# Designing a helical minibinder against UreE

The target is the urease accessory protein UreE of Deinococcus roseus, or possibly one domain of it. UreE proteins help deliver nickel to urease.

Target sequence: MSTRLSGLKRSLLPQSAAEPVQTGPAAGLIRIDRLPEQTLQTLQTLQVVSLPMTCLDRHRVRRRLHTPDGLELGLALPTGTVLHPGMLLHLTPEKAYPIEAAPEEVLCIFPSSMEEALKVAHAIGNLHRDVQINGMQLCILHEPTMELALNRLGVHFERSTRAFLGKPAWEH

The site combines strands, loops and short helical stretches, and mixes hydrophobic side chains with charged and polar ones. The binder has 69 residues and meets it with two helices joined by a loop.

Starting binder: MEYTEEQKAEIKRLEERMAYHQKKIDNYIKETEAAKAAGDTKLAEFSDSFKNAYMSSYEYLKRKLEAIQ

A model of the two together, with the target as the first chain:
């Protein structure tokens, strides 16, 4: 029942940097079927309770999760909704609950020409992978299949652990 | 006597949360600078926004602590 939230708490909190758990009021399940219009960039002076999510977590929009401060949220967003870092999942008069990008294994790709960048983007698109694009630089989640594809293309890439801000093709 | 047991517990909770916030601020400062150096403007903007949000949240907690002390 609460296993969905426990994984989230562990991936957020390095062993020595765990956020102190607050015992809040015992609230029932809070249904989240729409998101606030506010974003992290439009927040005013509120307490921040971040919700770290990997790319996979951000696609799971119909589930329960527990916040670090003790709320239970029942996500009931439409199927196919994709959450993005910086969106607020929940907002109260005192607290904002932004989605934080949890660090994940990624491949950072450094094409040497526009032609090479286009070939890489085409290959990634054919494999239906989320991609982060910044100029000619691309970033994708690490997978052995993706490493093989990049090696076959002969493009320079590096493995890294960092926030992944990639999106599906239709969101670019 | 300085503080009640309830006040002592609240001070401790606030101090722990503030320490956590400071760590998040420091980490996002580093990530923002690394993203800028790598030319990753989207990551830099994202990281800077979280840094600012945690800074604002830290000041909120600090004011709550000052109101007790």
């Amino acid at each position: 029942m609460s296993t969905r939230l426990s994984g989230l708490k562990r991936s957020l909190l390095p062993q020595s940097a765990a956020e102190p758990v607050q015992t809040g009021p015992a609230a029932g399940l809070i249904r989240i079927d729409r998101l606030p219009e506010q974003t992290l960039q439009t927040l005013q002076t509120l307490q921040v309770v971040s919700l770290p999510m990997t790319c996979l977590d951000r696609h799971r929009v119909r589930r329960r999760l527990h916040t670090p401060d003790g709320l239970e949220l029942g996500l009931a967003l439409p199927t196919g909704t994709v959450l993005h870092p910086g969106m607020l999942l929940h907002l109260t008069p005192e607290k904002a609950y932004p989605i934080e990008a949890a660090p994940e294994e990624v491949l950072c790709i450094f094409p040497s020409s526009m032609e090479e960048a286009l070939k890489v983007a085409h290959a990634i698109g054919n494999l239906h992978r989320d991609v982060q694009i910044n100029g000619m630089q691309l970033c994708i989640l690490h997978e052995p299949t993706m490493e093989l594809a990049l090696n076959r293309l002969g493009v320079h890439f590096e493995r890294s652990t960092r926030a992944f801000l990639g999106k599906p093709a239709w969101e670019h | 006597m300085e503080y009640t047991e309830e006040q002592k517990a609240e001070i401790k909770r606030l101090e722990e949360r503030m320490a956590y916030h400071q760590k998040k601020i420091d980490n996002y400062i580093k990530e923002t600078e690394a993203a800028k150096a790598a030319g990753d403007t989207k990551l830099a903007e994202f990281s800077d926004s979280f840094k600012n949000a945690y800074m604002s949240s830290y000041e909120y907690l600090k004011r709550k602590l000052e109101a007790i002390q």

All structures and binding outcomes described here come from computation, not experiment. Each step applies changes chosen by a script to the best design so far, and changes always refer to the binder.

## The middle and far end of the second helix

The first step is Y20W/D40F/L43F/F50L. Binder Y20 lies along target A17 to P20, D40 bonds to target Q132 and R162, L43 touches target L165, and F50 covers target L40, P98, I99 and E100. The model expects binding to fall sharply and cannot place the variant reliably. Losing the D40 salt bridge may contribute, but the changes cannot be separated.

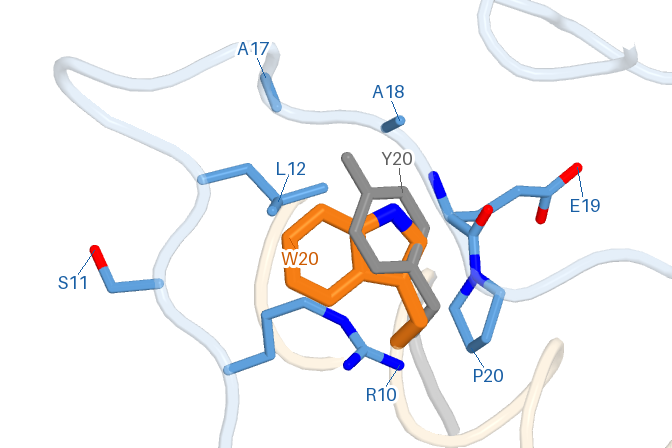
Y20W beside target A17 to P20, with the old side chain gray, the new one orange and target residues blue. In every panel, a dashed line is a polar contact in that particular model; a bond that most other predictions lack is treated as absent in the text.

The next step, F50M, replaces only the ring over target L40 and P98 to E100. This form is predicted to grip the target less tightly. Methionine keeps target P98 and E100 but misses L40 and I99, and binder K42 and S49 lose hydrogen bonds. A flexible chain probably covers this patch less fully than a ring.

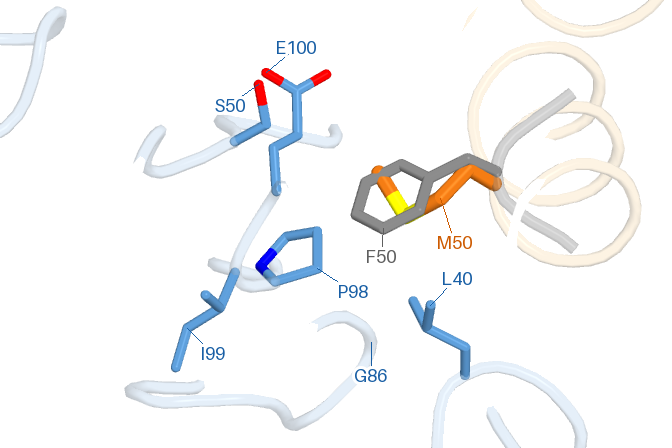
F50M among target L40, P98, I99 and E100.

Y60K changes a tyrosine resting on target T45 and Q47. The modelled association deteriorates greatly. Lysine touches target T45 and L46 and bonds to the T45 backbone, but the binder shifts, bringing its R17 near the like charge of target K95. The broad ring may help seat this end of the helix.

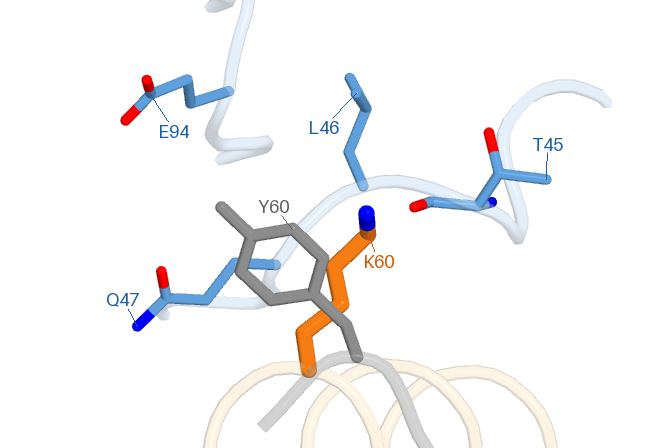
Y60K beside target T45, L46 and Q47.

F50K puts a charge in place of the ring covering target L40 and P98 to E100. The target is predicted to be engaged far worse, and no dependable arrangement emerges. Although target E100 is nearby, partly burying a lysine among hydrophobic groups is probably too costly.

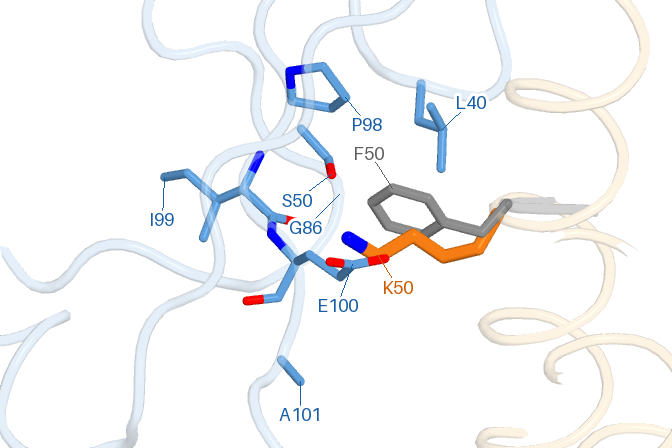
F50K overlaid on the earlier pose, near target L40, P98 and E100.

## The start and middle of the second helix

L43Y enlarges a leucine that touches target L165. If this change is made, the binder is expected to bind better. Tyrosine keeps that contact, reaches target A163 and hydrogen-bonds to its backbone, while binder F46 also gains A163. This fuller hold on the loop apparently outweighs hydrogen bonds lost by binder T41 and S49. L43Y is carried forward.

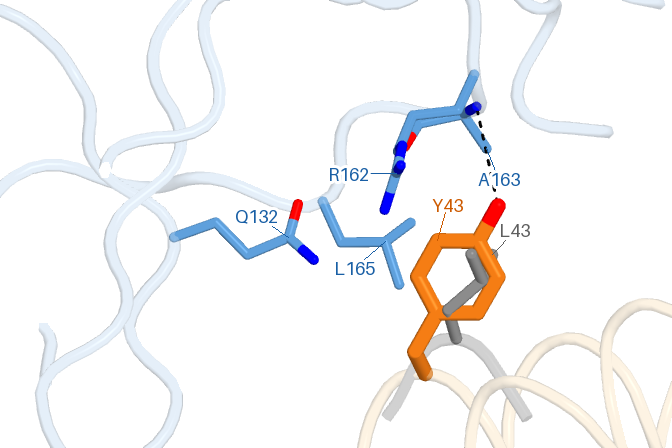
L43Y near target A163 and L165.

F50M is now tried alongside Y43, where the phenylalanine touches target L40, G86, P98 and E100. The computed effect on binding is a large loss. Methionine retains only target P98, and binder F46 lets go of target A163. With these neighbours, the thinner side chain again seems to leave the patch poorly covered.

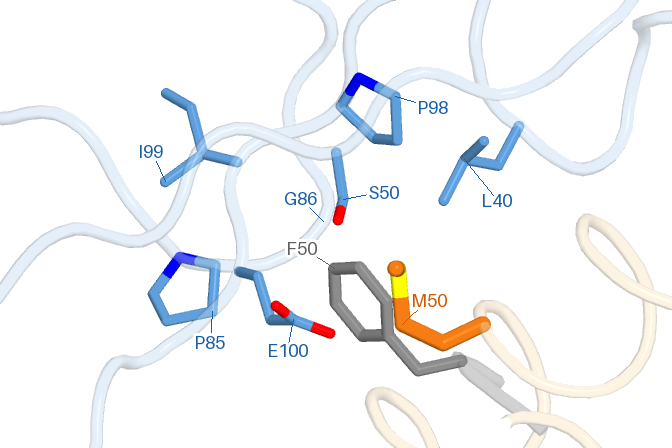
F50M among target L40, G86, P98 and E100.

A53V enlarges an alanine facing target L40. The model expects binding to fall. Valine keeps L40 and adds target V48, so the contacts do not explain the result. Crowding is possible, as is valine's poorer suitability for helices.

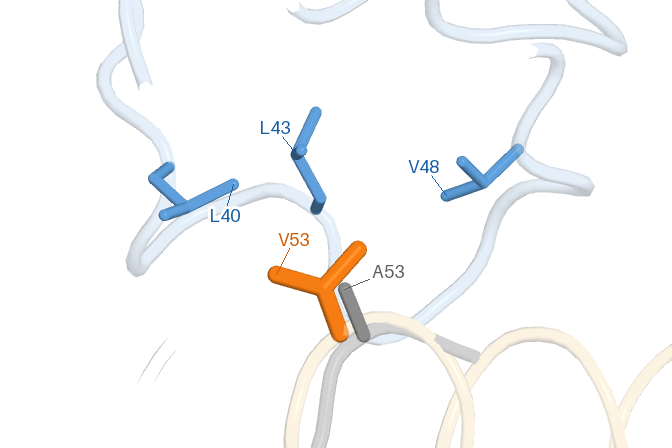
A53V beside target L40 and V48.

## Polar contacts and the flanking aromatics

In Y28E/D40L/Y54S/Y60H, binder Y28 starts out hydrogen-bonded to target E100 and Y54 to target S50, while D40 touches target N134 and Y60 lies on target T45 to Q47. This form is predicted to grip far less tightly, and its position is uncertain. A glutamate facing target E100 could be repelled, though no single change can be blamed.

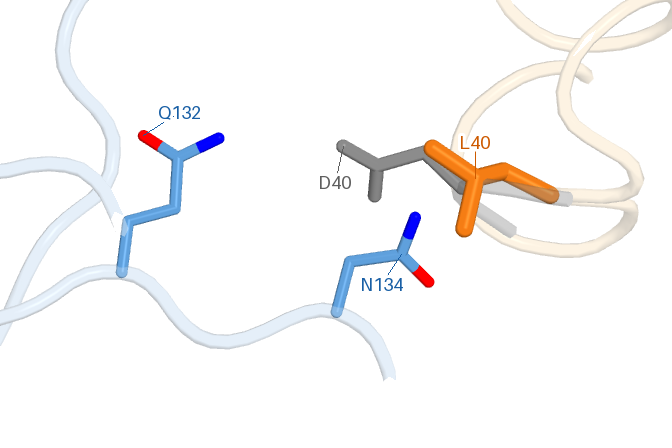
D40L overlaid on the earlier pose, near target Q132 and N134.

Y28I alone replaces the tyrosine bonded to target E100. The modelled association deteriorates severely, leaving no trustworthy complex. Isoleucine is shorter and has no hydroxyl, which suggests that this position needs to reach the carboxylate and donate a hydrogen bond.

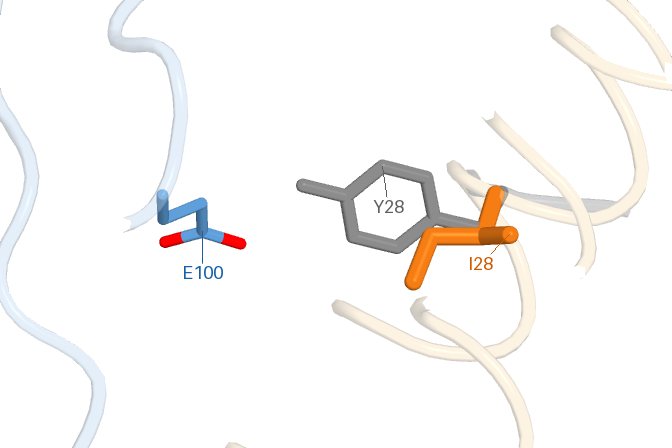
Y28I overlaid on the earlier pose, near target E100.

Y60R replaces the ring lying along target T45, L46 and Q47. With it in place, predicted engagement is far worse than for the best design so far. Arginine bonds to the target T45 backbone and touches L46 and Q47, but binder F46 loses target A101 and A163, and F50 loses target G86. As with lysine, a flexible, charged chain here seems to disturb distant packing.

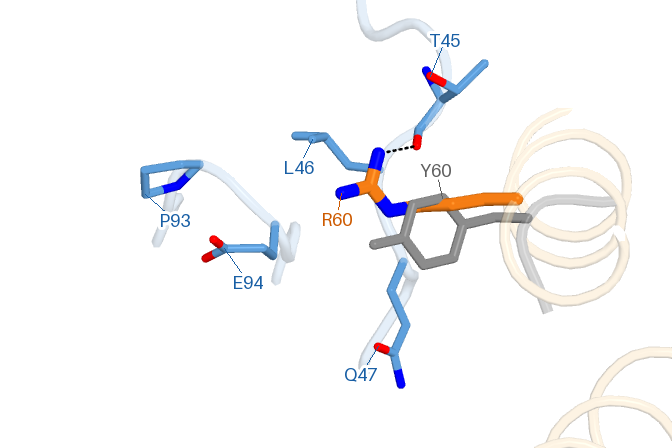
Y60R beside target T45, L46 and Q47.

The next step is H21R/K42P/Y43D/Y54S. Binder H21 grazes target V48, K42 sits near the like-charged target K167, Y43 holds target A163 and L165, and Y54 bonds to target S50. With these changes the binder is expected to bind far worse, and the model finds no convincing placement. Proline may distort the helix and two tyrosines are lost, but their separate effects are unknown.

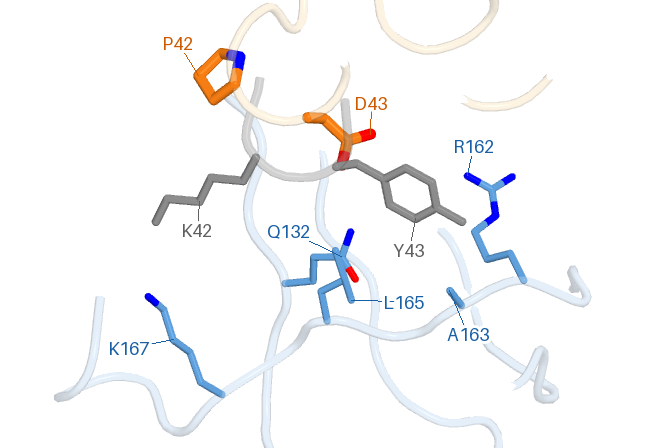
Y43D and K42P overlaid on the earlier pose, near target A163, L165 and K167.

F46A removes a ring set among target P85, A101, A163 and L165. The calculation points to much weaker binding. Alanine only brushes target P85 and G86, and the binder shifts. Despite some new contacts, binder Y43 slips off target A163 and S57 loses target Q47 and V48. The ring probably anchors the whole helix.

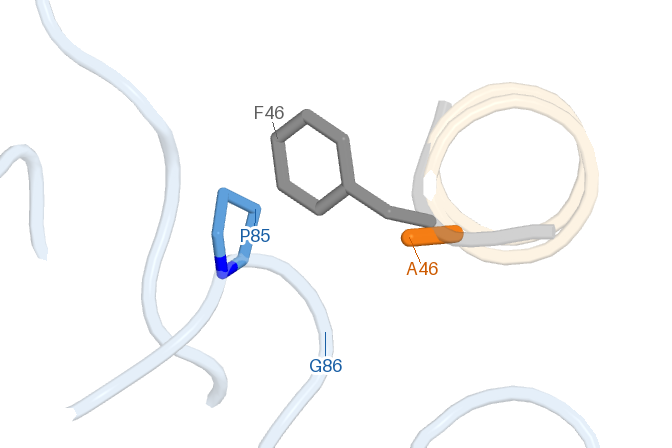
F46A near target P85 and G86, with the old binder overlaid on the new pose.

Y28L/A38G/Y43K/Y60M alters the binder tyrosines contacting target E100, A163 and L165, and T45 to Q47, plus an alanine at the fringe of target N134. The model expects binding to fall steeply and settles on no reliable complex. The result agrees with the single substitutions at 28 and 60, without isolating a cause.

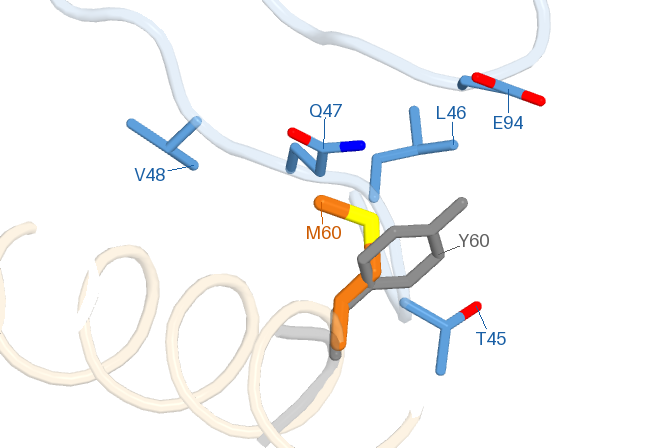
Y60M overlaid on the earlier pose, beside target T45, L46 and Q47.

K24F replaces the lysine that forms a salt bridge with target E100. This form is predicted to grip much less tightly, and its placement is doubtful. A phenyl ring cannot balance the charge, so, as with Y28I, the likely cost is depriving target E100 of a polar partner.

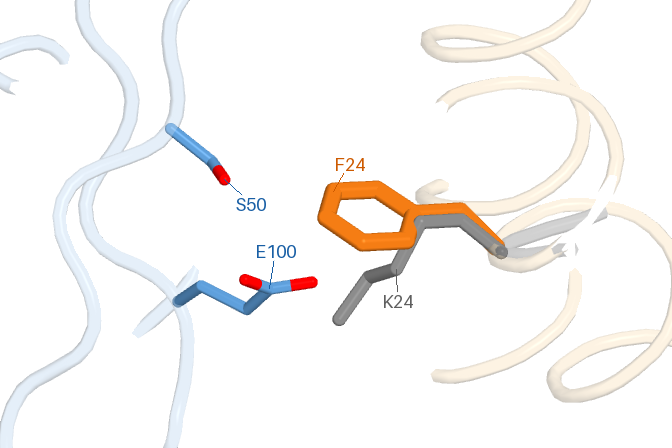
K24F overlaid on the earlier pose, near target S50 and E100.

## The binding faces of both helices

Y43L/F46Y/F50M/S56M runs along the second helix. Binder Y43 holds target A163 and L165, F46 sits among target P85, A101, A163 and L165, F50 covers target L40, G86, P98 and E100, and S56 just reaches target T45. The modelled association improves.

Binder Y46 touches target P85, G86, A101 and L165 and adds a hydrogen bond to the A101 backbone. Binder M56 spreads over target L43, T45 and L46, and D40 regains its bond to target Q132. Binder L43 keeps only target L165, and M50 only target P98 and E100. Since F50M alone fared worse and Y43L undoes an earlier gain, the new contacts at 46 and 56 plausibly compensate, although neither is tested alone. All four changes are carried forward.

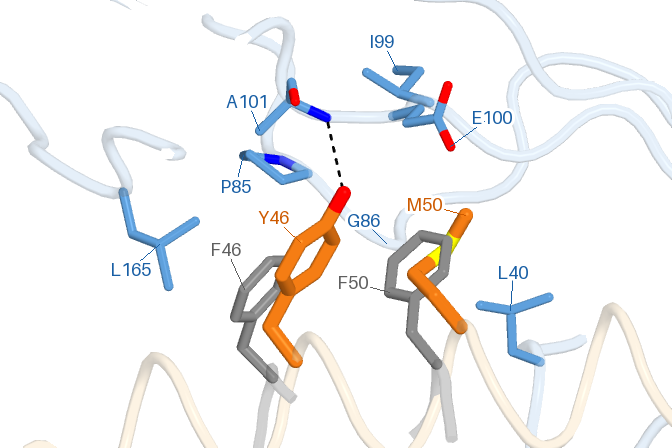
F46Y and F50M near target P85, G86, E100, A101 and L165.

In R13F/K23L/Y46E/M56R, binder R13 has no lasting target contact and K23 grazes target A17, while Y46 and M56 hold the patches around target A101 and T45. Predicted engagement is far worse. The binder adopts a different pose, with its F13 on target L35 and M87, R56 on target N134, E46 hardly reaching target R162, and L23 free. Charging two largely hydrophobic contact points may dislodge it, but the changes are not separated.

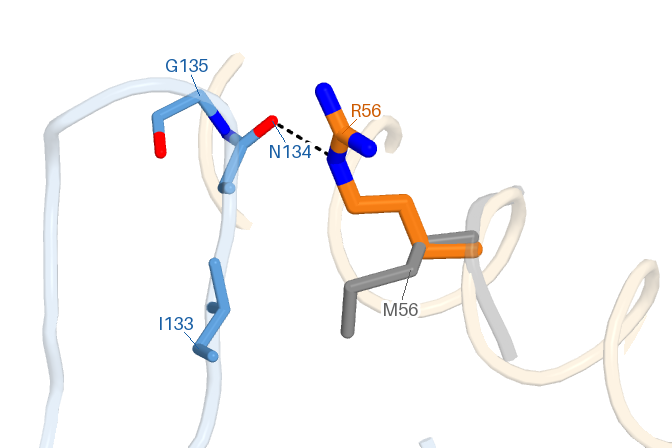
M56R near target I133, N134 and G135, with the old binder overlaid on the new pose.

## The resulting interface

The best design overall differs from the start by F46Y/F50M/S56M. It is predicted to bind far better than the starting binder, and its interface is modelled with confidence.

Final binder: MEYTEEQKAEIKRLEERMAYHQKKIDNYIKETEAAKAAGDTKLAEYSDSMKNAYMMSYEYLKRKLEAIQ

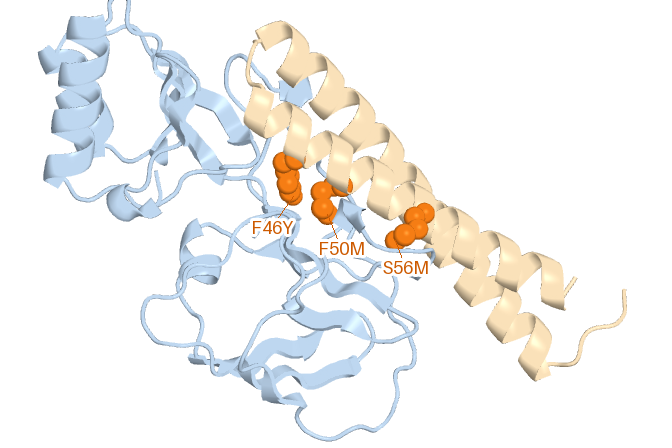
The final complex, with the target pale blue, the binder pale orange and side chains that differ from the start as orange spheres.

The predictions favor an aromatic ring at binder position 46, among target P85, A101 and L165, with tyrosine also able to bond to the A101 backbone. They favor binder K24 and Y28 as polar partners for target E100, and Y60 against target T45 to Q47. Methionine at 56 extends that contact to target L43, though its benefit is inferred from a combined change.

Position 50 appears to need a hydrophobic side chain over target P98. Phenylalanine wins the direct comparisons, and methionine succeeds only in combination. At 43, tyrosine outperforms leucine beside F46, while leucine serves beside Y46. The best design also retains binder Y20, D40, Y54 and S57, none of them tested singly.

The predictions argue against a positive charge at 50 or 60, hydrophobic replacements at 24 or 28, shrinking 46 to alanine, and enlarging A53 to valine.